Mutating a minibinder against a phage head-tail connector protein

The target is a phage gp6-like head-tail connector protein from Burkholderiaceae.

Target sequence: MAANVVVPPDAEAISLADACEHLRADMGPEDSLIQRAIRSARRRAEHELGRPLLPQTCEKRFEKFDRRMYLWCDVTGVESVKYVDDGGVEQLLEPMSYFVAGSSFLKLVAQAPAAREVVVRFKCGAFTADSVPESVVEWMLLQVGAIYDNRSAVDSVQTYEIPGRFVDGLLDGVRIYSI

Starting binder: MSEKYMRNALELLSKNLRALAEAERKYKSGEITREEYEKESKKLISYIIQVIKDMIEEEEASLAAQ

Modelled complex:
């Protein structure tokens, strides 16, 4: 029951111009391909880091309320908490009855309602477009390059790979370990 | 106790205290009945108490981990 992105970031850490310079490509003909590569590289970085890289809105579903409910990491706020009560009616939990603990958990300060399904909509993001660590930006540029270099072979290639040991060090200082 | 935890807990406490003051203002102005005010104030006071209890528990857990 992982969180799902419902509103992606408004901006990327890598501009189209910077990506084109890195690729030695002219702006124009391949802009939408390169923009897709930038978005893909960010999503790959988020997967590898285990954290939302840039400001975005996510939702997470739970089968019931608990006193502490893990959302994700780098949570900056909760937009809403909705639930379906025992009668099957959608309800909105009062905002004054919960808060975010430790940038990761929804914590209740009231008796948990009986619920069949709980949906938490929250904002998160570790950085802004301007504050993403340079090592992560460089890692993403390598991913953009790999995607771009294989653009004509998409149907015949299941995954794009860069040698993992060569680039793993770029993310080590930013990654969150689960314990 | 972490700074992020304390900030978020204090923000919730502040919101609840302001809501309690607003409920009193509405009761005094006649916007809500005595019964509505009593129901709202009891709810908000219970949230305030639970936030404070949570902060105490968090401090105790922090000291035990030292």
């Amino acid at each position: 029951m992982a969180a799902n992105v419902v509103v992606p970031p408004d901006a990327e850490a890598i501009s189209l111009a910077d990506a084109c310079e890195h690729l030695r490509a002219d702006m124009g003909p391949e802009d939408s391909l390169i923009q897709r590569a930038i978005r893909s590289a960010r999503r790959r970085a988020e997967h590898e880091l285990g954290r939302p890289l840039l400001p975005q809105t996510c939702e997470k579903r739970f089968e019931k309320f608990d006193r502490r409910m893990y959302l994700w990491c780098d949570v900056t706020g909760v937009e809403s908490v909705k639930y379906v009560d025992d009668g099957g009616v959608e309800q909105l939990l009062e905002p004054m009855s919960y808060f975010v603990a430790g940038s990761s958990f929804l914590k209740l300060v009231a008796q948990a309602p009986a619920a069949r399904e709980v949906v938490v909509r929250f904002k998160c993001g570790a950085f802004t477009a301007d504050s993403v660590p340079e090592s992560v930006v460089e890692w993403m540029l390598l991913q953009v390059g790999a995607i771009y270099d294989n653009r004509s072979a998409v149907d015949s290639v299941q995954t794009y790979e860069i040698p993992g040991r060569f680039v793993d060090g770029l993310l080590d200082g930013v990654r969150i370990y689960s314990i | 106790m972490s700074e992020k935890y304390m900030r978020n807990a204090l923000e919730l406490l502040s919101k609840n205290l302001r809501a309690l003051a607003e409920a009193e203002r509405k009761y005094k102005s006649g916007e809500i009945t005595r019964e509505e005010y009593e129901k709202e104030s009891k709810k908000l006071i219970s949230y305030i108490i639970q936030v404070i209890k949570d902060m105490i528990e968090e401090e105790e857990a922090s000291l035990a981990a030292q």

Everything said here about structures and binding comes from computational prediction rather than measurement.

The first round combines K43E, L44I and Y47L in the binder's second helix. Lys43 forms a salt bridge with the target's Glu94, and Leu44 rests against its Met96. Tyr47 hydrogen-bonds to Glu94 and covers the target's Met96, Ser97, Val109 and Ala110. By the model, the variant is far less likely to bind than the starting design, which remains the template, the best design so far. No reliable pose emerges. Placing an acid beside Glu94 and removing the tyrosine ring are both plausible causes.

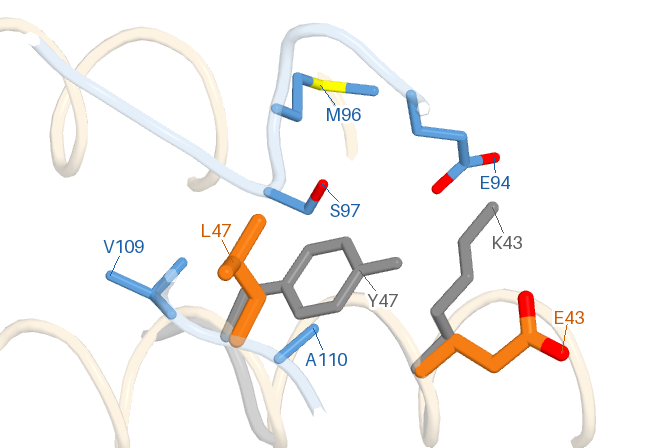
Y47L and K43E overlaid on the template's pose near the target's Glu94, Met96 and Val109, with old side chains gray, new ones orange and target residues blue. Dashes in these pictures mark polar contacts in a single prediction; the text goes by what most predictions agree on, which may be fewer bonds.

Round 2 tries Y5F, N16D and D54N. In the first helix, Tyr5 lies against the target's Phe99 and Ala101, while Asn16 touches its Met96 and hydrogen-bonds to that residue's backbone. In the second, Asp54 pairs with the target's Arg67 and Lys107. Predicted binding becomes much less likely, and the model cannot place the binder with confidence. The shapes change little, so I suspect the charges: one is added beside a methionine, and another is removed from two salt bridges.

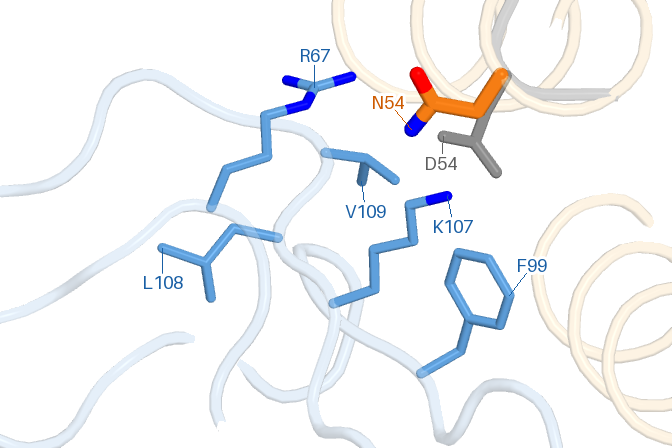
D54N overlaid on the template's pose, with the target's Arg67, Phe99 and Lys107.

Round 3 makes a single mutation, E58W, where the glutamate only grazes the target's Lys107. The model rates this variant far less likely to bind and finds no dependable pose. So faint a contact hardly explains the result, though losing an acid near the lysine or adding a bulky ring could matter.

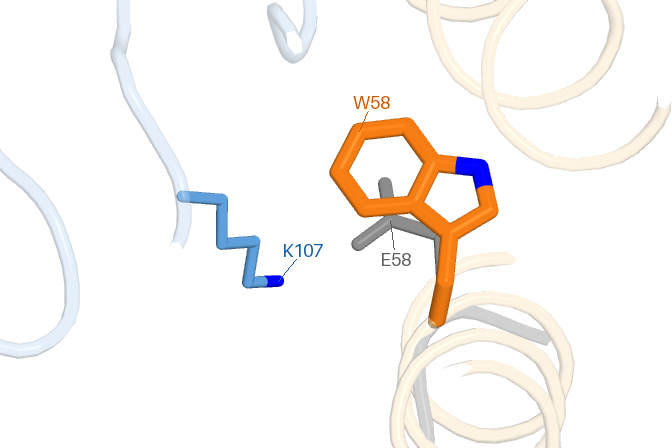
E58W overlaid on the template's pose, beside the target's Lys107.

Next come N8L, A9P and N16S, all in the first helix. Asn8 and Asn16 hydrogen-bond to the target's backbone at Val100 and Met96, respectively, and Ala9 brushes its Phe99. The chance of binding falls steeply in the model, leaving no trustworthy pose. Proline at 9 may distort the helix, but it cannot be separated from the loss of the asparagines.

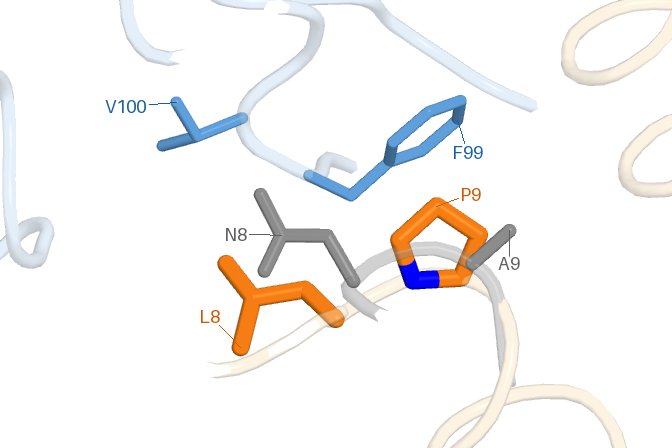
N8L and A9P near the target's Phe99 and Val100.

Round 5 tests Y47M alone, replacing the tyrosine that reaches from the target's Glu94 across Met96 to Val109. This binder is much less likely to bind, by the model, and its placement is uncertain. Methionine is hydrophobic but has neither a flat ring nor a hydroxyl, so the position probably needs one or both.

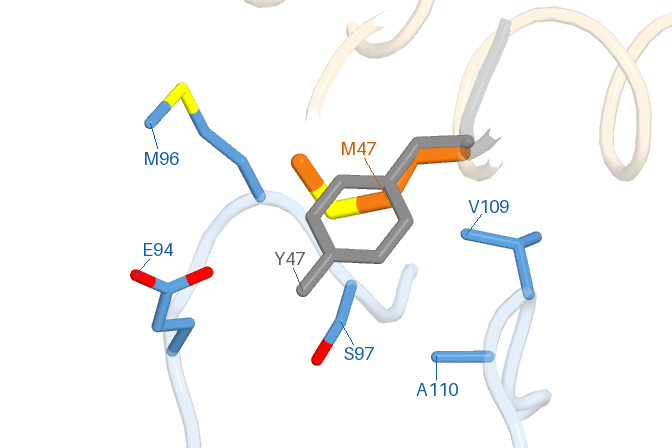
Y47M overlaid on the template's pose, among the target's Glu94, Met96, Ser97, Val109 and Ala110.

Round 6 brings together N16D, Y47D and D54N, changing the asparagine at the target's Met96, the tyrosine beside it and the aspartate paired with its Arg67 and Lys107. The model makes binding far less likely and settles on no pose. Asp47 would put a negative charge on a largely nonpolar patch next to Glu94, although the other two mutations were also part of round 2's decline.

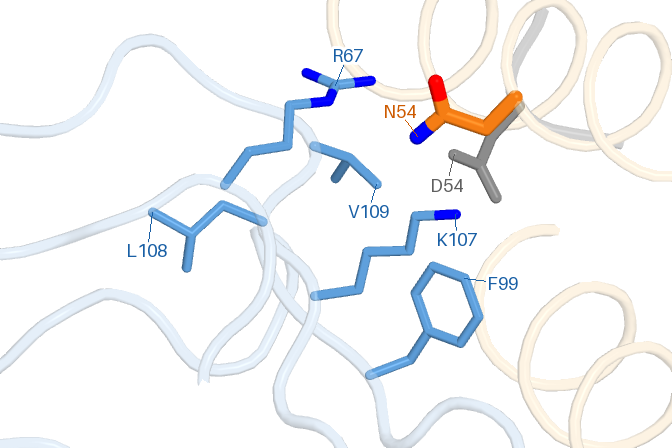
D54N overlaid on the template's pose, near the target's Arg67, Lys107 and Val109.

In round 7 the mutations are L12F, Y47Q and V51T. Leu12, on the first helix, nestles among the target's Met96, Tyr98, Phe99 and Val109, and both Tyr47 and Val51 meet Val109 from the second. Binding is again much less likely by the model, with no credible arrangement. Phenylalanine may crowd the patch while glutamine and threonine make its cover too polar, but losing Tyr47 could suffice.

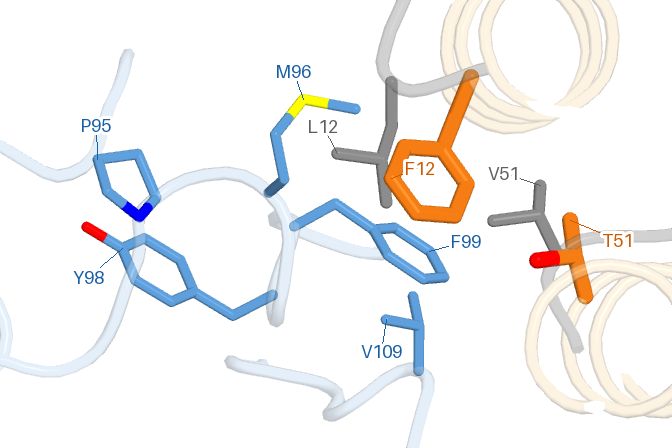
L12F and V51T, with the target's Met96, Tyr98, Phe99 and Val109.

Round 8 introduces L44R, at the leucine resting on the target's Met96. The model finds this variant far more likely to bind, and it becomes the template. Arg44 forms a salt bridge with the target's Glu94. The binder's Lys15 now reaches Met96, while Ala19 leaves it and Lys43 fits less closely against Glu94. The likely gain is electrostatic, since a long, basic side chain can reach an acid that leucine cannot pair with.

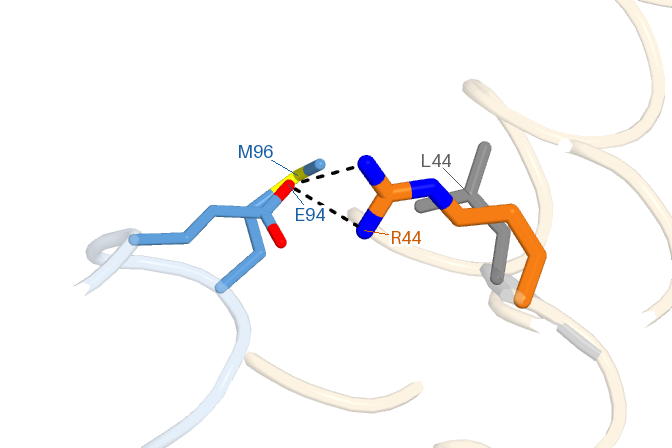
L44R beside the target's Glu94 and Met96.

With Arg44 in place, round 9 tries Y5H at the ring lying against the target's Phe99 and Ala101. The variant is less likely to bind, by the model, so Tyr5 stays. Histidine keeps both contacts and adds a hydrogen bond to the backbone of the target's Gly102, while the binder's Ala19 and Asp54 pick up Met96 and Phe99, respectively. These contacts do not explain the decline.

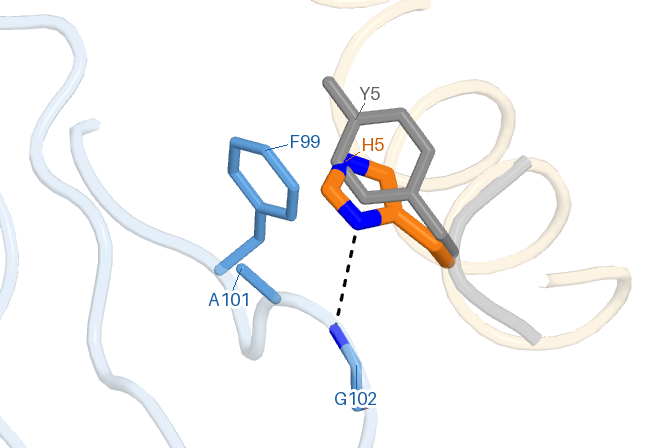
Y5H with the target's Phe99, Ala101 and Gly102.

Round 10 changes the first helix with K4E, N8P and N16L. Lys4 hydrogen-bonds to the target's Ser103 and Val75 backbone, and the asparagines bond to its backbone at Val100 and Met96. Modelled binding becomes more likely, and all three mutations are carried forward. Glu4 sits against the target's Gly102 with a backbone-to-backbone hydrogen bond, Pro8 meets Val100, and Leu16 meets Met96. The binder's Tyr5 gains a hydrogen bond to Lys107 and Ala9 settles on Phe99, though Tyr47 loses its bond to Glu94 and Leu12 leaves Tyr98. Nonpolar contact seems to compensate for the asparagines' hydrogen bonds, but no single mutation can be credited.

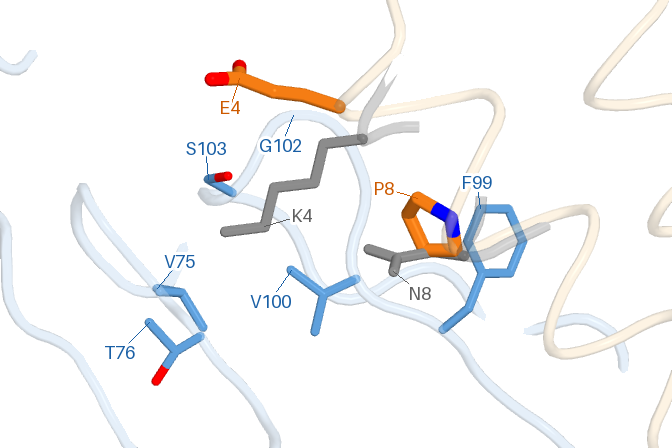
K4E and N8P near the target's Val75, Val100, Gly102 and Ser103.

V51M follows, lengthening a side chain that touches the target's Val109. By the model, the variant is about as likely to bind as the template, which is kept. Met51 reaches the target's Phe99 as well as Val109, and Tyr47 recovers its bond to Glu94, but the binder's Tyr5 loses Lys107 and Ala9 loses Phe99. The gains and losses may simply cancel.

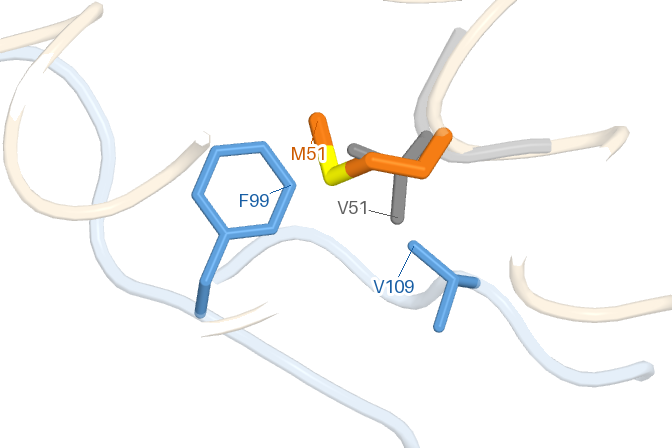
V51M beside the target's Phe99 and Val109.

Round 12 applies E4L, P8I and R44I. Glu4 adjoins the target's Gly102, Pro8 touches its Val100, and Arg44 pairs with its Glu94 while leaning on Met96. The result is far less likely to bind in the model, which offers no secure pose. Isoleucine cannot make the salt bridge, a reasonable suspect given round 8, though the first-helix mutations may contribute.

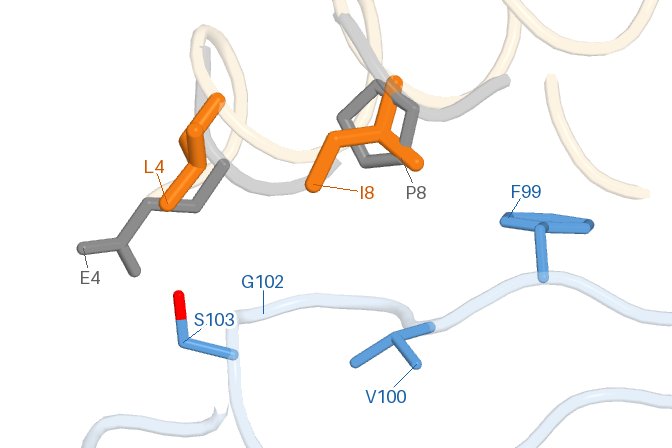
E4L and P8I overlaid on the template's pose, near the target's Val100, Gly102 and Ser103.

Round 13 returns to Y5H, now in a template where Tyr5 hydrogen-bonds to the target's Lys107 besides touching Phe99 and Ala101. The model judges binding less likely. His5 makes no lasting contact, Glu4 comes away from the target's Gly102, and Asp54 trades its Lys107 salt bridge for contact with Phe99. In this setting, the smaller ring appears to loosen the start of the first helix.

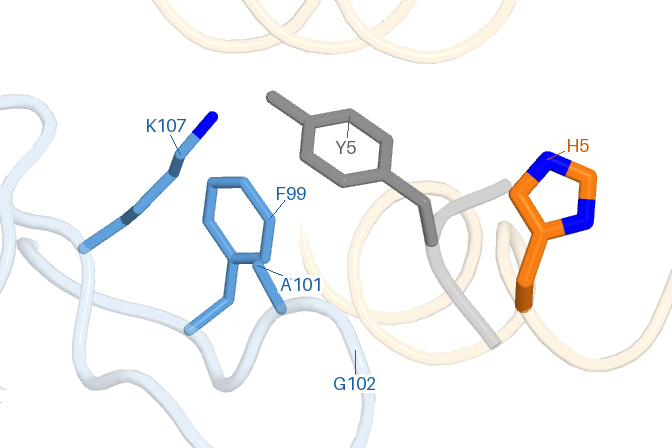
Y5H with the target's Phe99, Ala101, Gly102 and Lys107.

Round 14 alters the same region with E4D, Y5N and A9S. The old residues meet the target at Gly102 (Glu4), at Phe99, Ala101 and Lys107 (Tyr5), and at Phe99 (Ala9). This combination is less likely to bind, by the model. Ser9 still touches Phe99, but Asp4 and Asn5 hold nothing consistently. Asp54 again exchanges its Lys107 salt bridge for Phe99, while Tyr47 regains Glu94. Short polar residues probably leave this end of the helix poorly anchored.

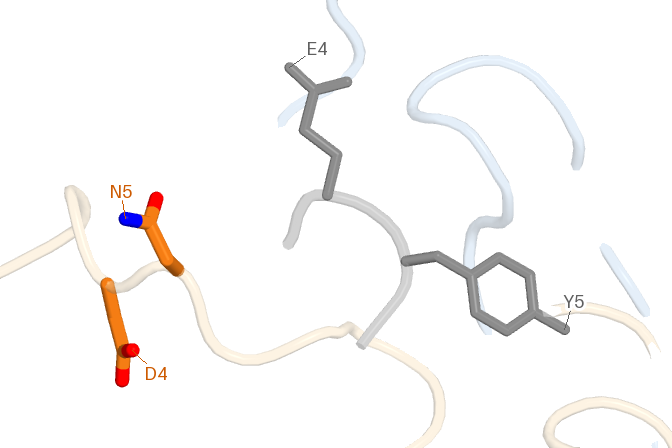
Y5N and E4D, with the old binder overlaid on the new pose and no target residue close enough to draw.

Round 15 takes D54N by itself, at the aspartate paired with the target's Lys107. The predicted likelihood of binding drops. Asn54 only skims the target's Phe99, Lys107, Leu108 and Val109, and the return of the Tyr47 bond to Glu94 does not make up for it. Since the two side chains are nearly the same size, the charge is probably what counts.

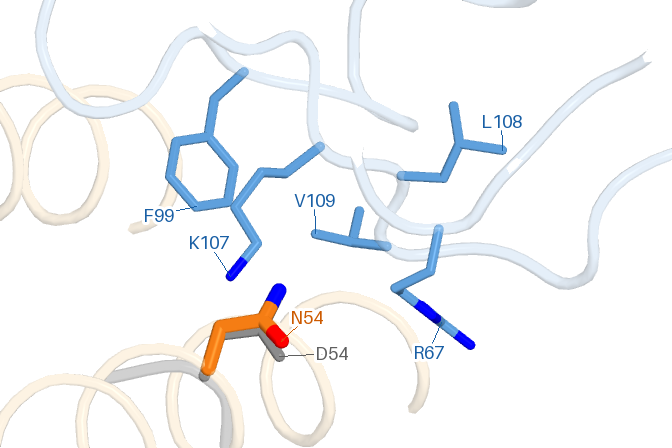
D54N among the target's Phe99, Lys107, Leu108 and Val109.

Round 16 combines P8N, R44L and V51I, at residues touching the target's Val100, its Glu94 and Met96, and its Val109, respectively. By the model, binding is far less likely. Asn8 restores the hydrogen bond to the Val100 backbone and Ile51 adds contact with Phe99, but Leu44 hardly reaches Met96 and Glu4 leaves Gly102. Undoing the Arg44 salt bridge is the likeliest cause, although it is not isolated here.

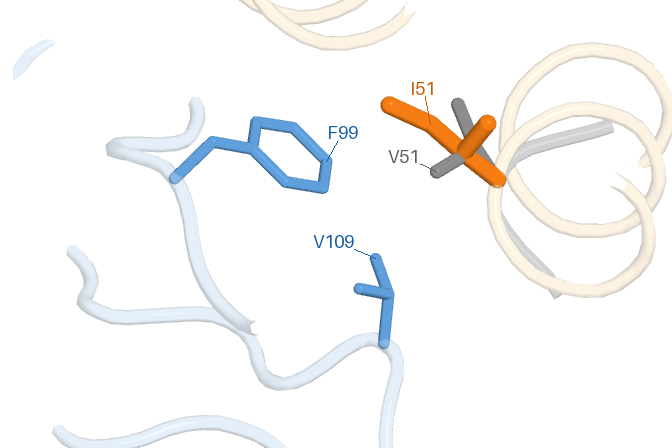
V51I beside the target's Phe99 and Val109.

Round 17 makes Y5H, M6R and Q50N. Tyr5 contacts the target's Phe99, Ala101 and Lys107, Met6 has no regular partner, and Gln50, in the second helix, rests on the target's Val109. This variant is more likely to bind, by the model, and becomes the template. Asn50 keeps the Val109 contact and adds a hydrogen bond to its backbone. His5 retains Phe99 and Ala101, and Arg6 has no steady partner. The binder's Pro8 and Asp54 gain Phe99, and Tyr47 bonds to Glu94 again. Y5H alone was unfavorable twice, so its companions probably supply the benefit or change how it fits. Asn50 is the more obvious candidate but is untested alone.

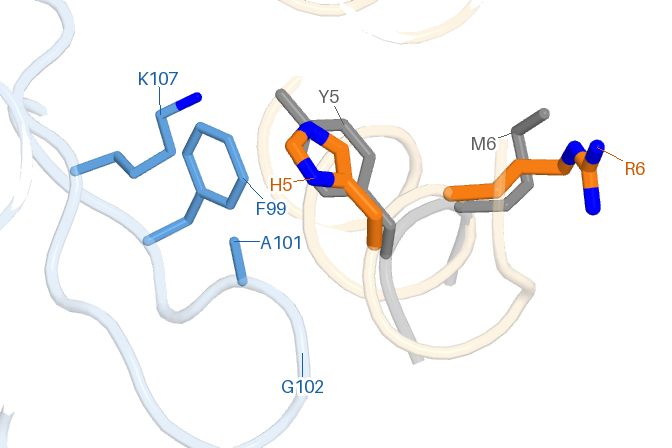
Y5H and M6R, with the target's Phe99, Ala101, Gly102 and Lys107.

Round 18 tries L12G, K15P and E57V. Leu12 sits among the target's Met96, Phe99 and Val109, Lys15 lightly touches Met96, and Glu57 forms a salt bridge with the target's Arg67. The model considers the variant much less likely to bind and gives no convincing pose. Glycine removes a central hydrophobic side chain, both it and proline tend to destabilize a helix, and valine cannot pair with arginine. Any of these could be responsible.

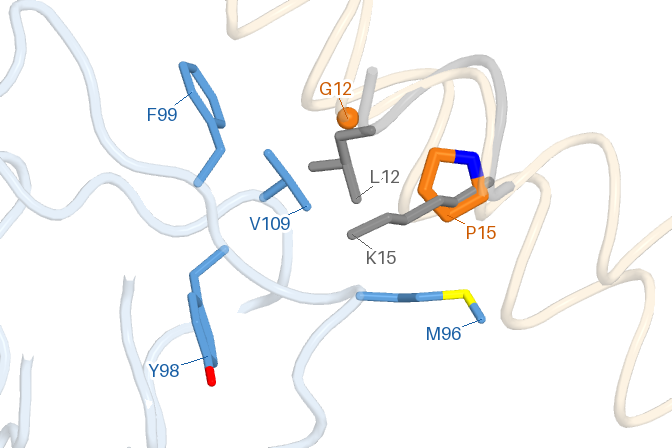
L12G and K15P overlaid on the template's pose, near the target's Met96, Tyr98, Phe99 and Val109.

The best design overall is the round 17 template, carrying K4E, Y5H, M6R, N8P, N16L, L44R and Q50N. It has a confidently predicted interface and, by the model, is far more likely to bind than the starting design.

Final binder: MSEEHRRPALELLSKLLRALAEAERKYKSGEITREEYEKESKKRISYIINVIKDMIEEEEASLAAQ

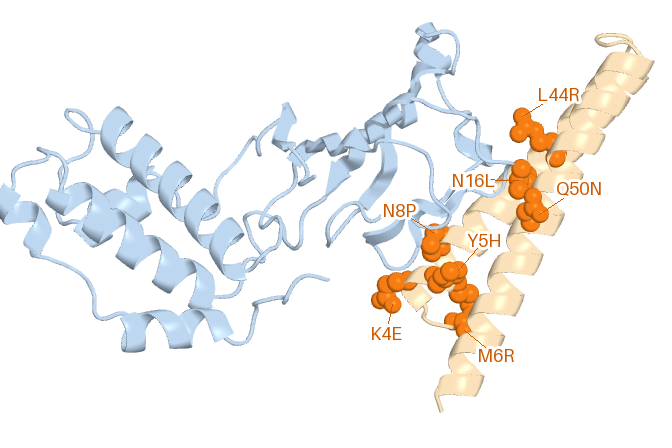
The final complex, with the target pale blue, the binder pale orange and side chains that differ from the start shown as orange spheres.

For this target, the predictions favor a hydrophobic center flanked by complementary charges. The target's Met96, Phe99 and Val109 are covered by the binder's Leu12, Leu16, Ala19, Tyr47 and Val51. Position 47 prefers tyrosine to the methionine tested alone, whereas 51 accepts methionine. On one flank, the target's Glu94 takes basic residues at 43 and 44, with Arg44 giving the clearest predicted gain. On the other, its Lys107 and Arg67 take acids at 54 and 57, with direct support for Asp54.

The evidence is softer for the mutations that arrived in groups: Glu4 against the target's Gly102, Pro8 against Val100, Leu16 on Met96, and Asn50 bonded to the Val109 backbone. Position 5 seems to want a ring over Phe99 and Ala101, with histidine favored only in combination. The predictions argue against removing Tyr47, neutralizing 44 or 54, and putting tryptophan at 58. Glycine at 12 and proline at 9 or 15 also look risky, though each was seen only alongside other mutations.